Changing a nanobody against a MoaD/ThiS family protein

The starting design is a nanobody that sets all three of its binding loops (CDR1, CDR2 and CDR3) and part of its framework against a MoaD/ThiS family protein from Nitrososphaerota. All structures and binding effects here come from model predictions, and experiments might show something different.

Target sequence: MRSMHLSEGSDVKQKILVRILGPLKELSEVSALELETSGDESVLDALRKLPEKLRERILEADEVSPDILLLVDGVEVSCLGSPKKIPVREVKEISLVPVVHGG

Starting nanobody: QVQLVESGGGLVQAGGSLRLSCAASGFIENILATHWYRQAPGKEREWVAAINYYGSLTHYADSVKGRFTISRDNAKNTVYLQMNSLKPEDTAVYYCNVLILPEDYGAYRYWGQGTQVTVSS

Backbone model:
């Protein structure tokens, strides 16, 4: 986890860059988009704001689909914890890409 | 197809230093991230450090902060883990893991074979 201070109540709106990688670009017309977030939202809350077709591919109920790799600031999210527990105020970039089990 | 080779492990006294390398070869395009993991005997593998492709963002597990530094040399497709102030608790096999996105395919995960680090008291 990156070492960042948290600013209670002083964080207003912020933006997160979401990179849409690999075959996921076929569901969106862009390879990146910005989401407006508030500091009390989680990474999962931010993912719920994705356009419908992309969101439905990425999320199964309240969980990231097991075949989707989620990177938070370049770190695989499993190293940081559950997306629903990671505050967006500490995040500048999310990357989304299907994972292929290689040989 | 990508091959990863870790090197730089060995036996060192507590308080010493080692520098691990993770060299990638083969079809190496669009590296997303490189992570170091370690696994001690009888324990589950644990994450140690990560670096994004540009080297602009680094992250460390709490157990190694201030002692370990991850860096990369993109011209050599190599990621380094400088390990200082080593403790017996750092004894483990260290693995690198590379995430690669060739073209418009999904991400591929590759593991190296590991390099043994043994820290004696």
């Amino acid at each position: 986890m990156r070492s960042m201070h948290l600013s209670e109540g002083s964080d207003v709106k912020q933006k997160i860059l979401v990179r849409i990688l690999g075959p996921l670009k076929e569901l969106s017309e862009v390879s990146a988009l910005e989401l407006e977030t508030s500091g009390d939202e989680s990474v999962l809350d931010a993912l719920r704001k994705l356009p419908e077709k992309l969101r439905e591919r990425i999320l199964e109920a309240d969980e990231v689909s097991p075949d989707i790799l989620l990177l938070v600031d370049g770190v695989e999210v499993s190293c940081l914890g559950s997306p629903k527990k990671i505050p967006v105020r500490e995040v500048k970039e999310i990357s989304l890409v299907p994972v292929v089990h290689g040989g | 197809q990508v091959q990863l080779v870790e090197s730089g492990g060995g036996l060192v006294q507590a308080g010493g230093s080692l520098r691990l390398s993770c060299a990638a070869s083969g079809f190496i395009e669009n590296i997303l991230a490189t992570h170091w993991y370690r696994q001690a005997p009888g324990k589950e593998r644990e994450w140690v450090a990560a670096i994004n492709y540009y080297g602009s963002l680094t992250h460390y597990a709490d157990s190694v902060k201030g002692r370990f530094t991850i860096s990369r040399d993109n011209a050599k497709n190599t990621v380094y883990l400088q390990m200082n102030s080593l403790k017996p608790e750092d004894t483990a096999v260290y693995y690198c893991n590379v995430l690669i996105l060739p073209e418009d395919y999904g991400a591929y995960r590759y593991w190296g074979q590991g390099t043994q680090v043994t820290v004696s008291s």

Residues are numbered sequentially along each chain, not by an antibody scheme. The nanobody's Leu32, Leu99 and Leu101 rest on the target's strand residues Leu71, Leu69 and Leu21, respectively. CDR2 covers the target loop bearing Asp73 and Val75, while framework Trp47 meets the target's Cys79. CDR3 follows the target from Val97 to Val100 and forms salt bridges to its Lys25 and Glu76. Every change is made in the nanobody, and each mutant is compared with the reference, the best design up to that point.

The first mutant changes arginine 109 to serine, in CDR3, where the arginine pairs with the target's Glu76. Predicted binding is weaker, and the nanobody has no reliable placement on the target. Serine is short and uncharged, so loss of the salt bridge is the likely cause.

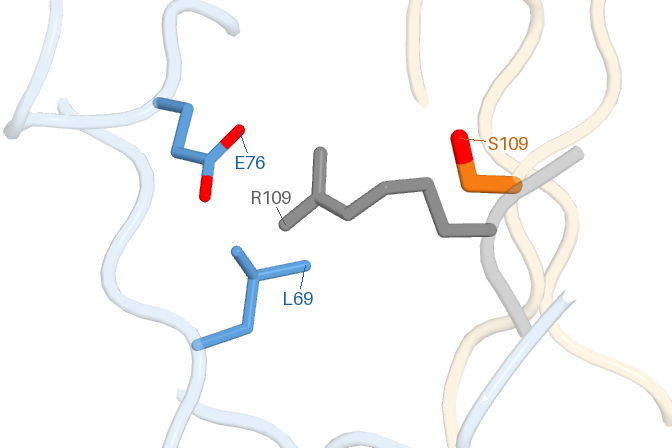
Arginine 109 to serine near the target's Leu69 and Glu76, with the old side chain gray, the new one orange and target residues blue. Throughout, dashed lines are the polar contacts of just the one model drawn; the text goes by what most predictions agree on, which may be fewer bonds.

The other CDR3 salt bridge, to the target's Lys25, is altered by changing aspartate 104 to glutamate. Predicted binding is essentially unchanged. The longer side chain gives up the bridge and only grazes the target's Pro23, which suggests that this charge pair contributes little. The reference stays.

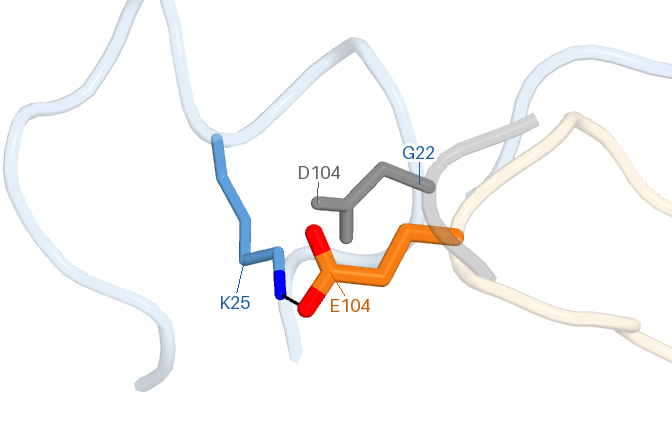
Aspartate 104 to glutamate, with the target's Gly22 and Lys25.

In CDR2, changing histidine 59 to isoleucine replaces a ring that lies against the target's Val75. This is predicted to be tolerated, without benefit, and is not kept. Isoleucine touches both Val75 and Leu80, and nearby hydrogen bonds rearrange. The nonpolar patch apparently accepts either side chain.

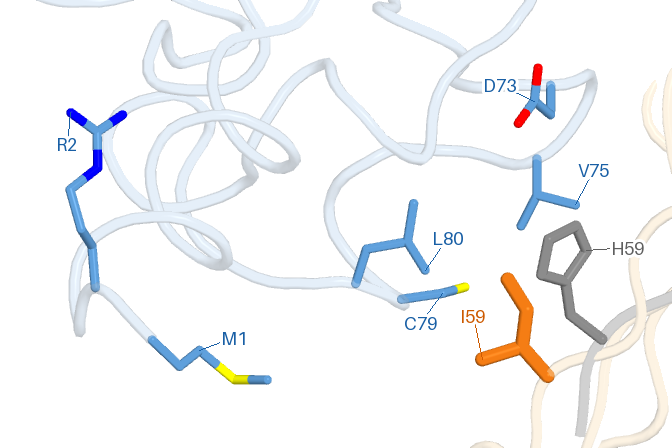
Histidine 59 to isoleucine, with target residues including Asp73, Val75, Cys79 and Leu80.

Next comes glycine 106 to leucine, at a CDR3 position that brushes the target's Pro23, Val97, Pro98 and Val100. The mutant is an equally good predicted binder, so the reference stands. Leucine settles against both prolines and Val100, but the nanobody's Ala107 and Tyr108 lose contacts, including a backbone hydrogen bond to Val100. Gains and losses probably cancel.

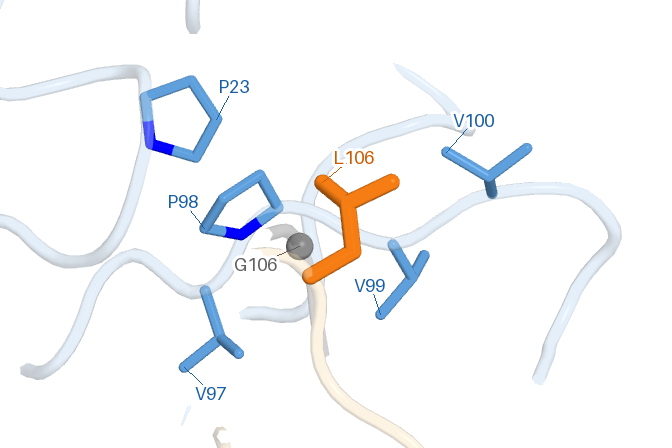
Glycine 106 to leucine, beside the target's Pro23 and Val97 through Val100.

A double mutant combines leucine 57 to lysine, in CDR2 against the target's Asp73, with arginine 109 to valine, at the Glu76 salt bridge. It is expected to be a much weaker binder, and no dependable binding arrangement emerges. Valine, like serine, cannot pair with glutamate, but the lysine may share responsibility.

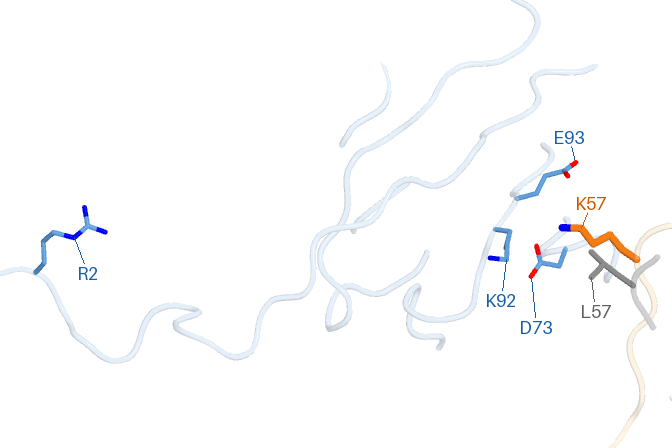
Leucine 57 to lysine, with the target's Arg2, Asp73, Lys92 and Glu93.

The same contact with the target's Asp73 is involved in changing leucine 57 to methionine. Predicted binding holds level, and leucine stays. Methionine hardly reaches Asp73, while the nanobody's His59 picks up the target's Leu80. One nonpolar side chain seems able to stand in for another here.

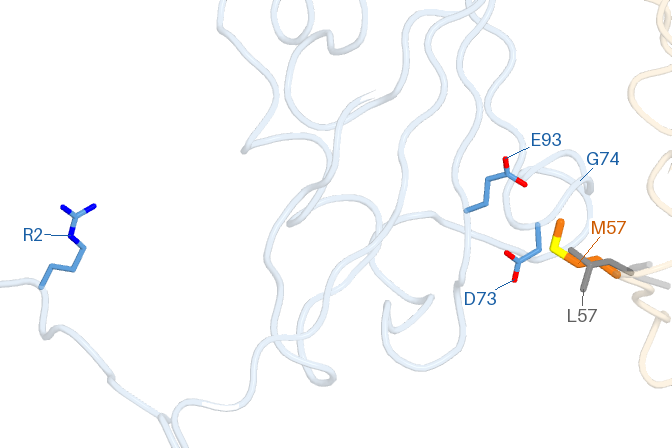
Leucine 57 to methionine, with the target's Arg2, Asp73, Gly74 and Glu93.

Changing leucine 101 to asparagine puts a polar group where CDR3 leans on the target's Leu21. Predicted binding is stronger, and this mutant becomes the reference. Asparagine keeps the Leu21 contact and adds a hydrogen bond to the backbone of the target's Gly22. The nanobody also shifts: its Ala33, His59 and Pro102 gain contacts, while Ala107 loses its hold on the target. An amide plausibly suits a spot where a nonpolar side chain adjoins accessible backbone, though the shift may matter too.

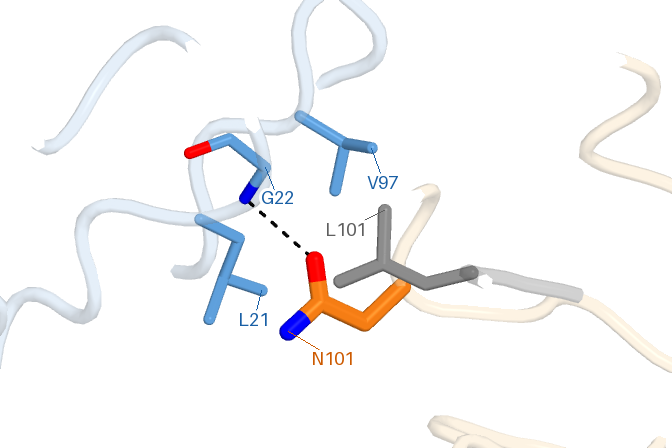
Leucine 101 to asparagine, with the target's Leu21, Gly22 and Val97.

Two CDR3 rings are then replaced: tyrosine 105 to arginine and tyrosine 108 to leucine. The former touches the target's Pro23 and Pro98, the latter its Leu69 and Val99. The result is a poorer predicted binder. Arginine only skims the surface and leucine moves to the target's Val100, although the nanobody's Ala107 regains its contacts. Reduced coverage of nonpolar surface may be responsible, but the two effects cannot be separated.

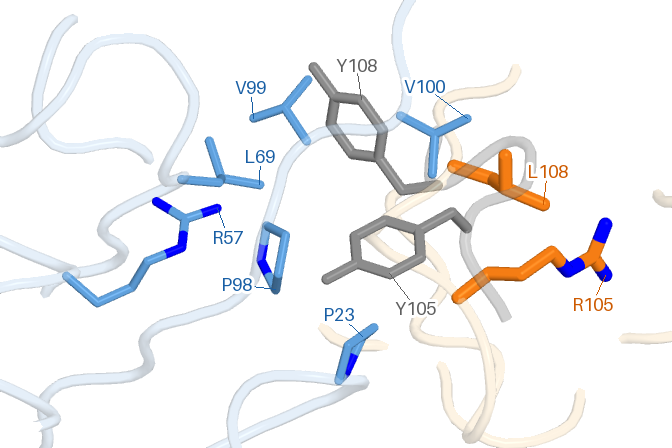
Tyrosine 105 to arginine and tyrosine 108 to leucine, with target residues including Pro23, Leu69, Pro98, Val99 and Val100.

In CDR2, glycine 55 to leucine adds a side chain at a position with no lasting target contact. The change is predicted to be advantageous and is carried forward. Leucine lies against the target's Glu93, presumably along its hydrocarbon portion. The nanobody shifts again, bringing its Tyr37 onto the target's Cys79 and its Asn52 onto Asp73 and Gly74, while a few other contacts lapse. The benefit could come from the added surface, the new placement or both.

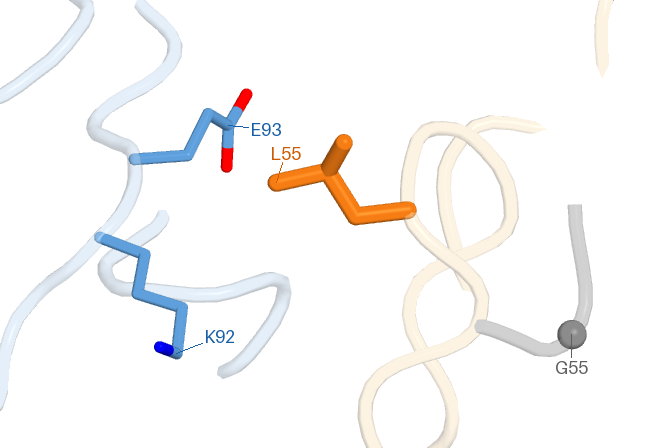
Glycine 55 to leucine near the target's Lys92 and Glu93, with the old nanobody laid onto the new pose.

The next mutant pairs glycine 106 to alanine with alanine 107 to phenylalanine. In the current reference, the glycine lightly touches the target around Pro23 and Pro98, while Ala107 sits on Val97 and again makes backbone hydrogen bonds to Pro98 and Val100. Predicted binding is far weaker, with no trustworthy placement. A rigid ring may not fit where the backbones run so close. Position 106 accepted leucine earlier, which casts suspicion on the phenylalanine without proving it responsible.

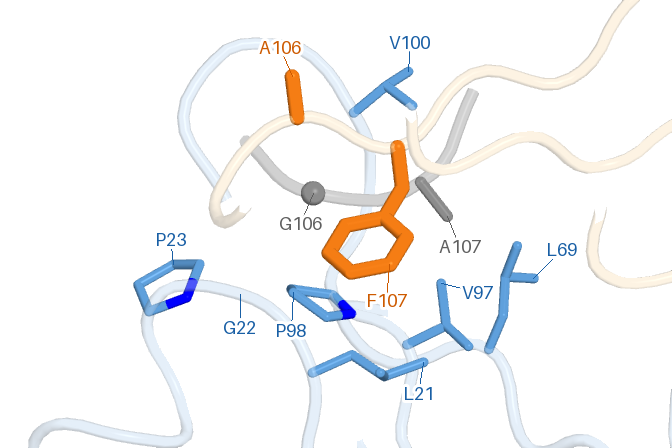
Glycine 106 to alanine and alanine 107 to phenylalanine, with target residues including Leu21, Pro23, Leu69, Val97, Pro98 and Val100.

Changing asparagine 52 to serine shortens a CDR2 side chain that contacts the target's Asp73 and Gly74 and hydrogen-bonds to its Glu93. This mutant is expected to be a stronger binder and takes over as the reference. Serine makes only glancing contact with those three residues, so the contacts do not explain the gain. A smaller residue may simply fit more easily.

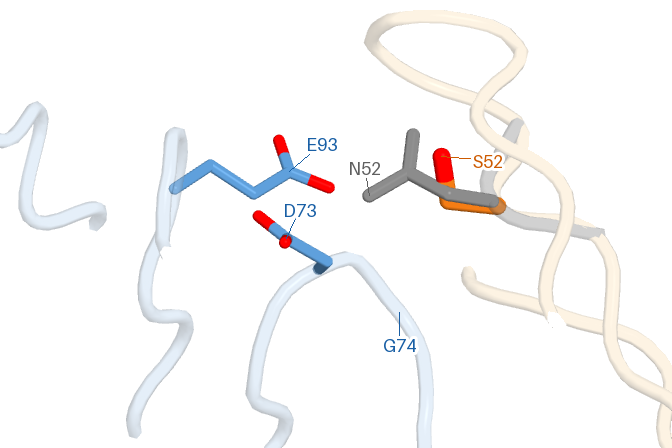
Asparagine 52 to serine, with the target's Asp73, Gly74 and Glu93.

Leucine 57 to lysine now appears alone, with the leucine touching the target's Asp73 and Lys92. The change is predicted to be damaging. Lysine stays against Asp73 without forming a salt bridge and loses Lys92, and the nanobody's Ala33 and Tyr54 also lose contacts. Repulsion from Lys92 is one possible reason: a nearby acid does not guarantee a place for a positive charge.

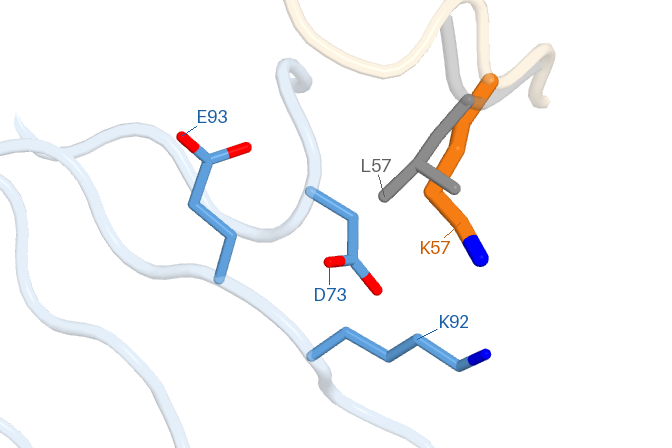
Leucine 57 to lysine, with the target's Asp73, Lys92 and Glu93.

Changing asparagine 101 to leucine restores the original residue, at a point where the asparagine only brushes the target's Leu21, Gly22 and Val97. Predicted binding weakens. Leucine rests on Leu21, but in CDR1, Leu32 loses that same target residue and Ala33 loses Gly74. Asparagine is thus favored in two backgrounds, perhaps because it lets CDR1 seat well rather than through its hydrogen bond alone.

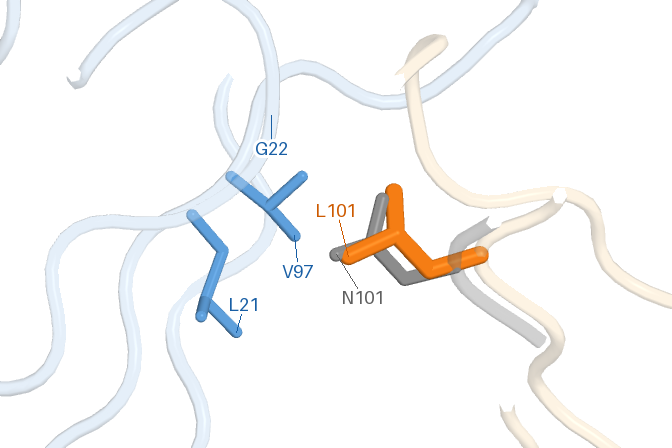
Asparagine 101 to leucine, with the target's Leu21, Gly22 and Val97.

Serine 52 to isoleucine is combined with aspartate 104 to valine. The serine lies lightly against the target's Asp73, Gly74 and Glu93, and the aspartate pairs with its Lys25. This is a much poorer predicted binder. Isoleucine presses on Gly74 and Val75, valine scarcely meets Pro23, and the nanobody's Leu32 and Ala33 lose their contacts. Since the Lys25 bridge seemed dispensable earlier, bulk at position 52 displacing CDR1 is a reasonable but unproven explanation.

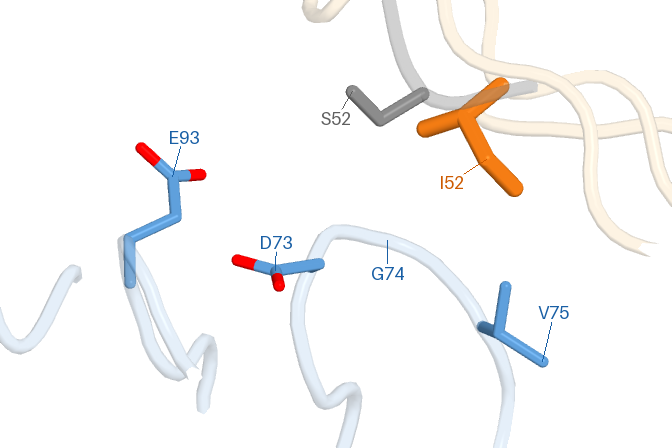
Serine 52 to isoleucine, with the target's Asp73, Gly74, Val75 and Glu93.

Another pair is tyrosine 54 to tryptophan and arginine 109 to lysine. The CDR2 tyrosine covers the target's Leu17, Arg19 and Glu93, and the arginine contacts its Glu76 and Val99. Predicted binding is about the same, and neither change is kept. Tryptophan adds the target's Val18, while lysine preserves both the salt bridge and the Val99 contact. Unlike serine and valine, lysine retains the positive charge, which appears to be what position 109 needs.

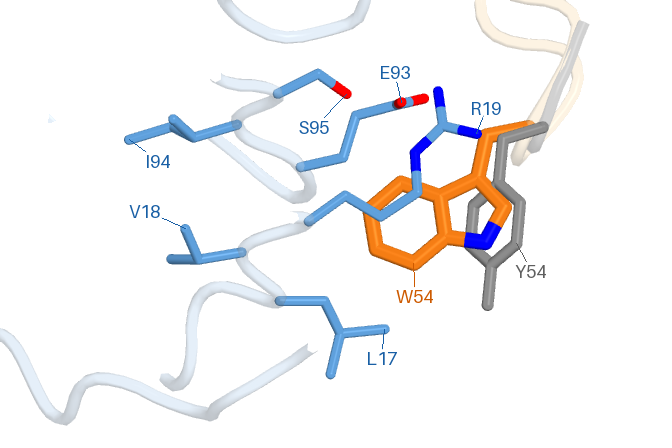
Tyrosine 54 to tryptophan, with the target's Leu17 through Arg19 and Glu93 through Ser95.

In CDR3, proline 102 to phenylalanine accompanies tyrosine 105 to isoleucine. The proline has no persistent target contact, and the tyrosine now just grazes the target's Gly22, Pro23 and Val97. The mutant is a better predicted binder and becomes the reference. Phenylalanine also stays clear of the target, and isoleucine only skims Pro23 and Val100. The nanobody's His35 gains contact with Glu76, while its Asp104 loses the Lys25 bridge. These contacts offer no clear explanation, though a change in loop shape is possible.

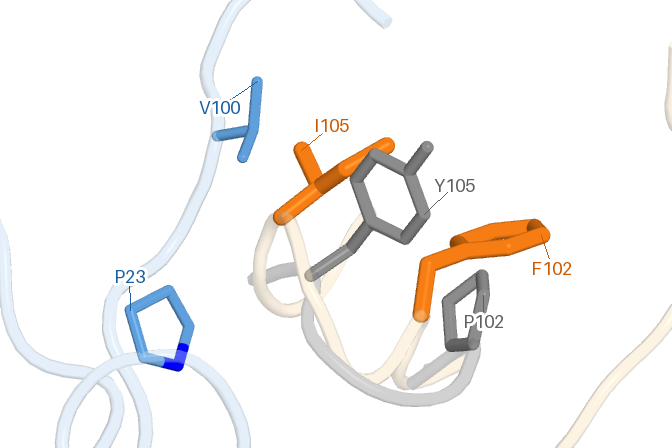
Proline 102 to phenylalanine and tyrosine 105 to isoleucine, with the target's Pro23 and Val100.

Alanine 33 to threonine, in CDR1 against the target's Gly74, is paired with alanine 107 to methionine, where CDR3 meets the target's Val97 and backbone. Together they are predicted to be damaging. Threonine adds a hydrogen bond to the Gly74 backbone, and methionine keeps the backbone bonds while also reaching Leu69 and Val99. However, the nanobody's Leu99 loses the target's Leu71. Either larger residue might crowd the interface enough to outweigh the new contacts.

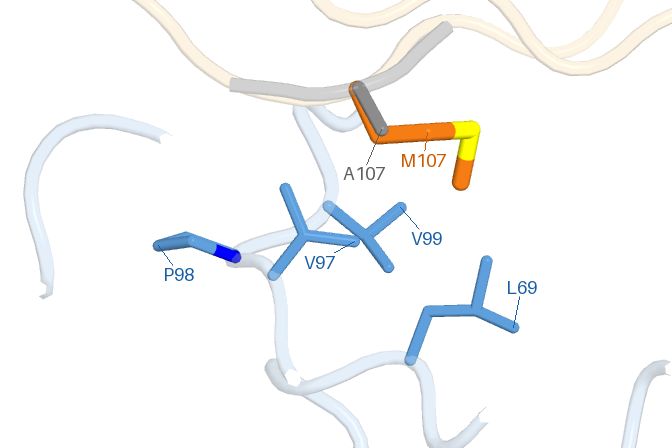
Alanine 107 to methionine, with the target's Leu69, Val97, Pro98 and Val99.

The best design overall carries asparagine 52 to serine, glycine 55 to leucine, leucine 101 to asparagine, proline 102 to phenylalanine and tyrosine 105 to isoleucine. Its predicted binding is far stronger than that of the starting nanobody, and its interface is modelled with confidence.

Final nanobody: QVQLVESGGGLVQAGGSLRLSCAASGFIENILATHWYRQAPGKEREWVAAISYYLSLTHYADSVKGRFTISRDNAKNTVYLQMNSLKPEDTAVYYCNVLINFEDIGAYRYWGQGTQVTVSS

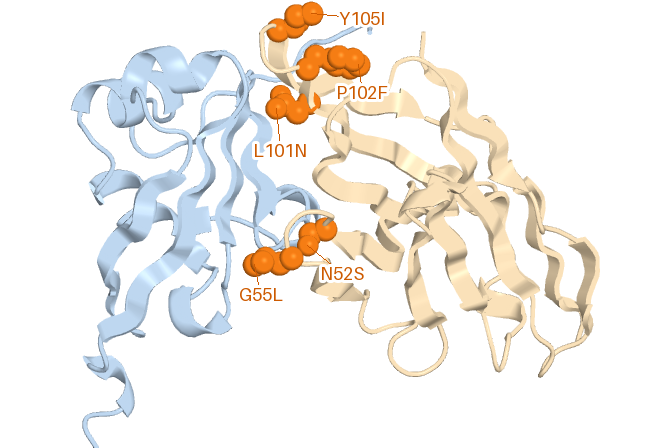
The whole final complex, with the target pale blue, the nanobody pale orange and the side chains that differ from the start as orange spheres.

The predictions favor a binder that covers this target's nonpolar surface and supplies a positive charge, arginine or probably lysine, at position 109 opposite the target's Glu76. The nanobody's Leu32 and Leu99 cover the target's Leu21, Leu69 and Leu71, while His35, Tyr37, Trp47 and His59 cover the region from Val75 to Leu80. Ala107 pairs its backbone with the target's Pro98 and Val100, with Tyr108 alongside. The target's Lys25 seems less demanding, and ends up paired with the nanobody's Glu103.

In CDR2, the predictions favor serine at 52, an aromatic ring at 54, leucine at 55 and a nonpolar residue at 57. In CDR3, they favor asparagine over leucine at 101, and phenylalanine at 102 together with isoleucine at 105. They disfavor removing the charge at 109 or placing lysine at 57. Extra bulk at 33, 52 and 107 also looks best avoided, although that evidence comes mainly from double mutants.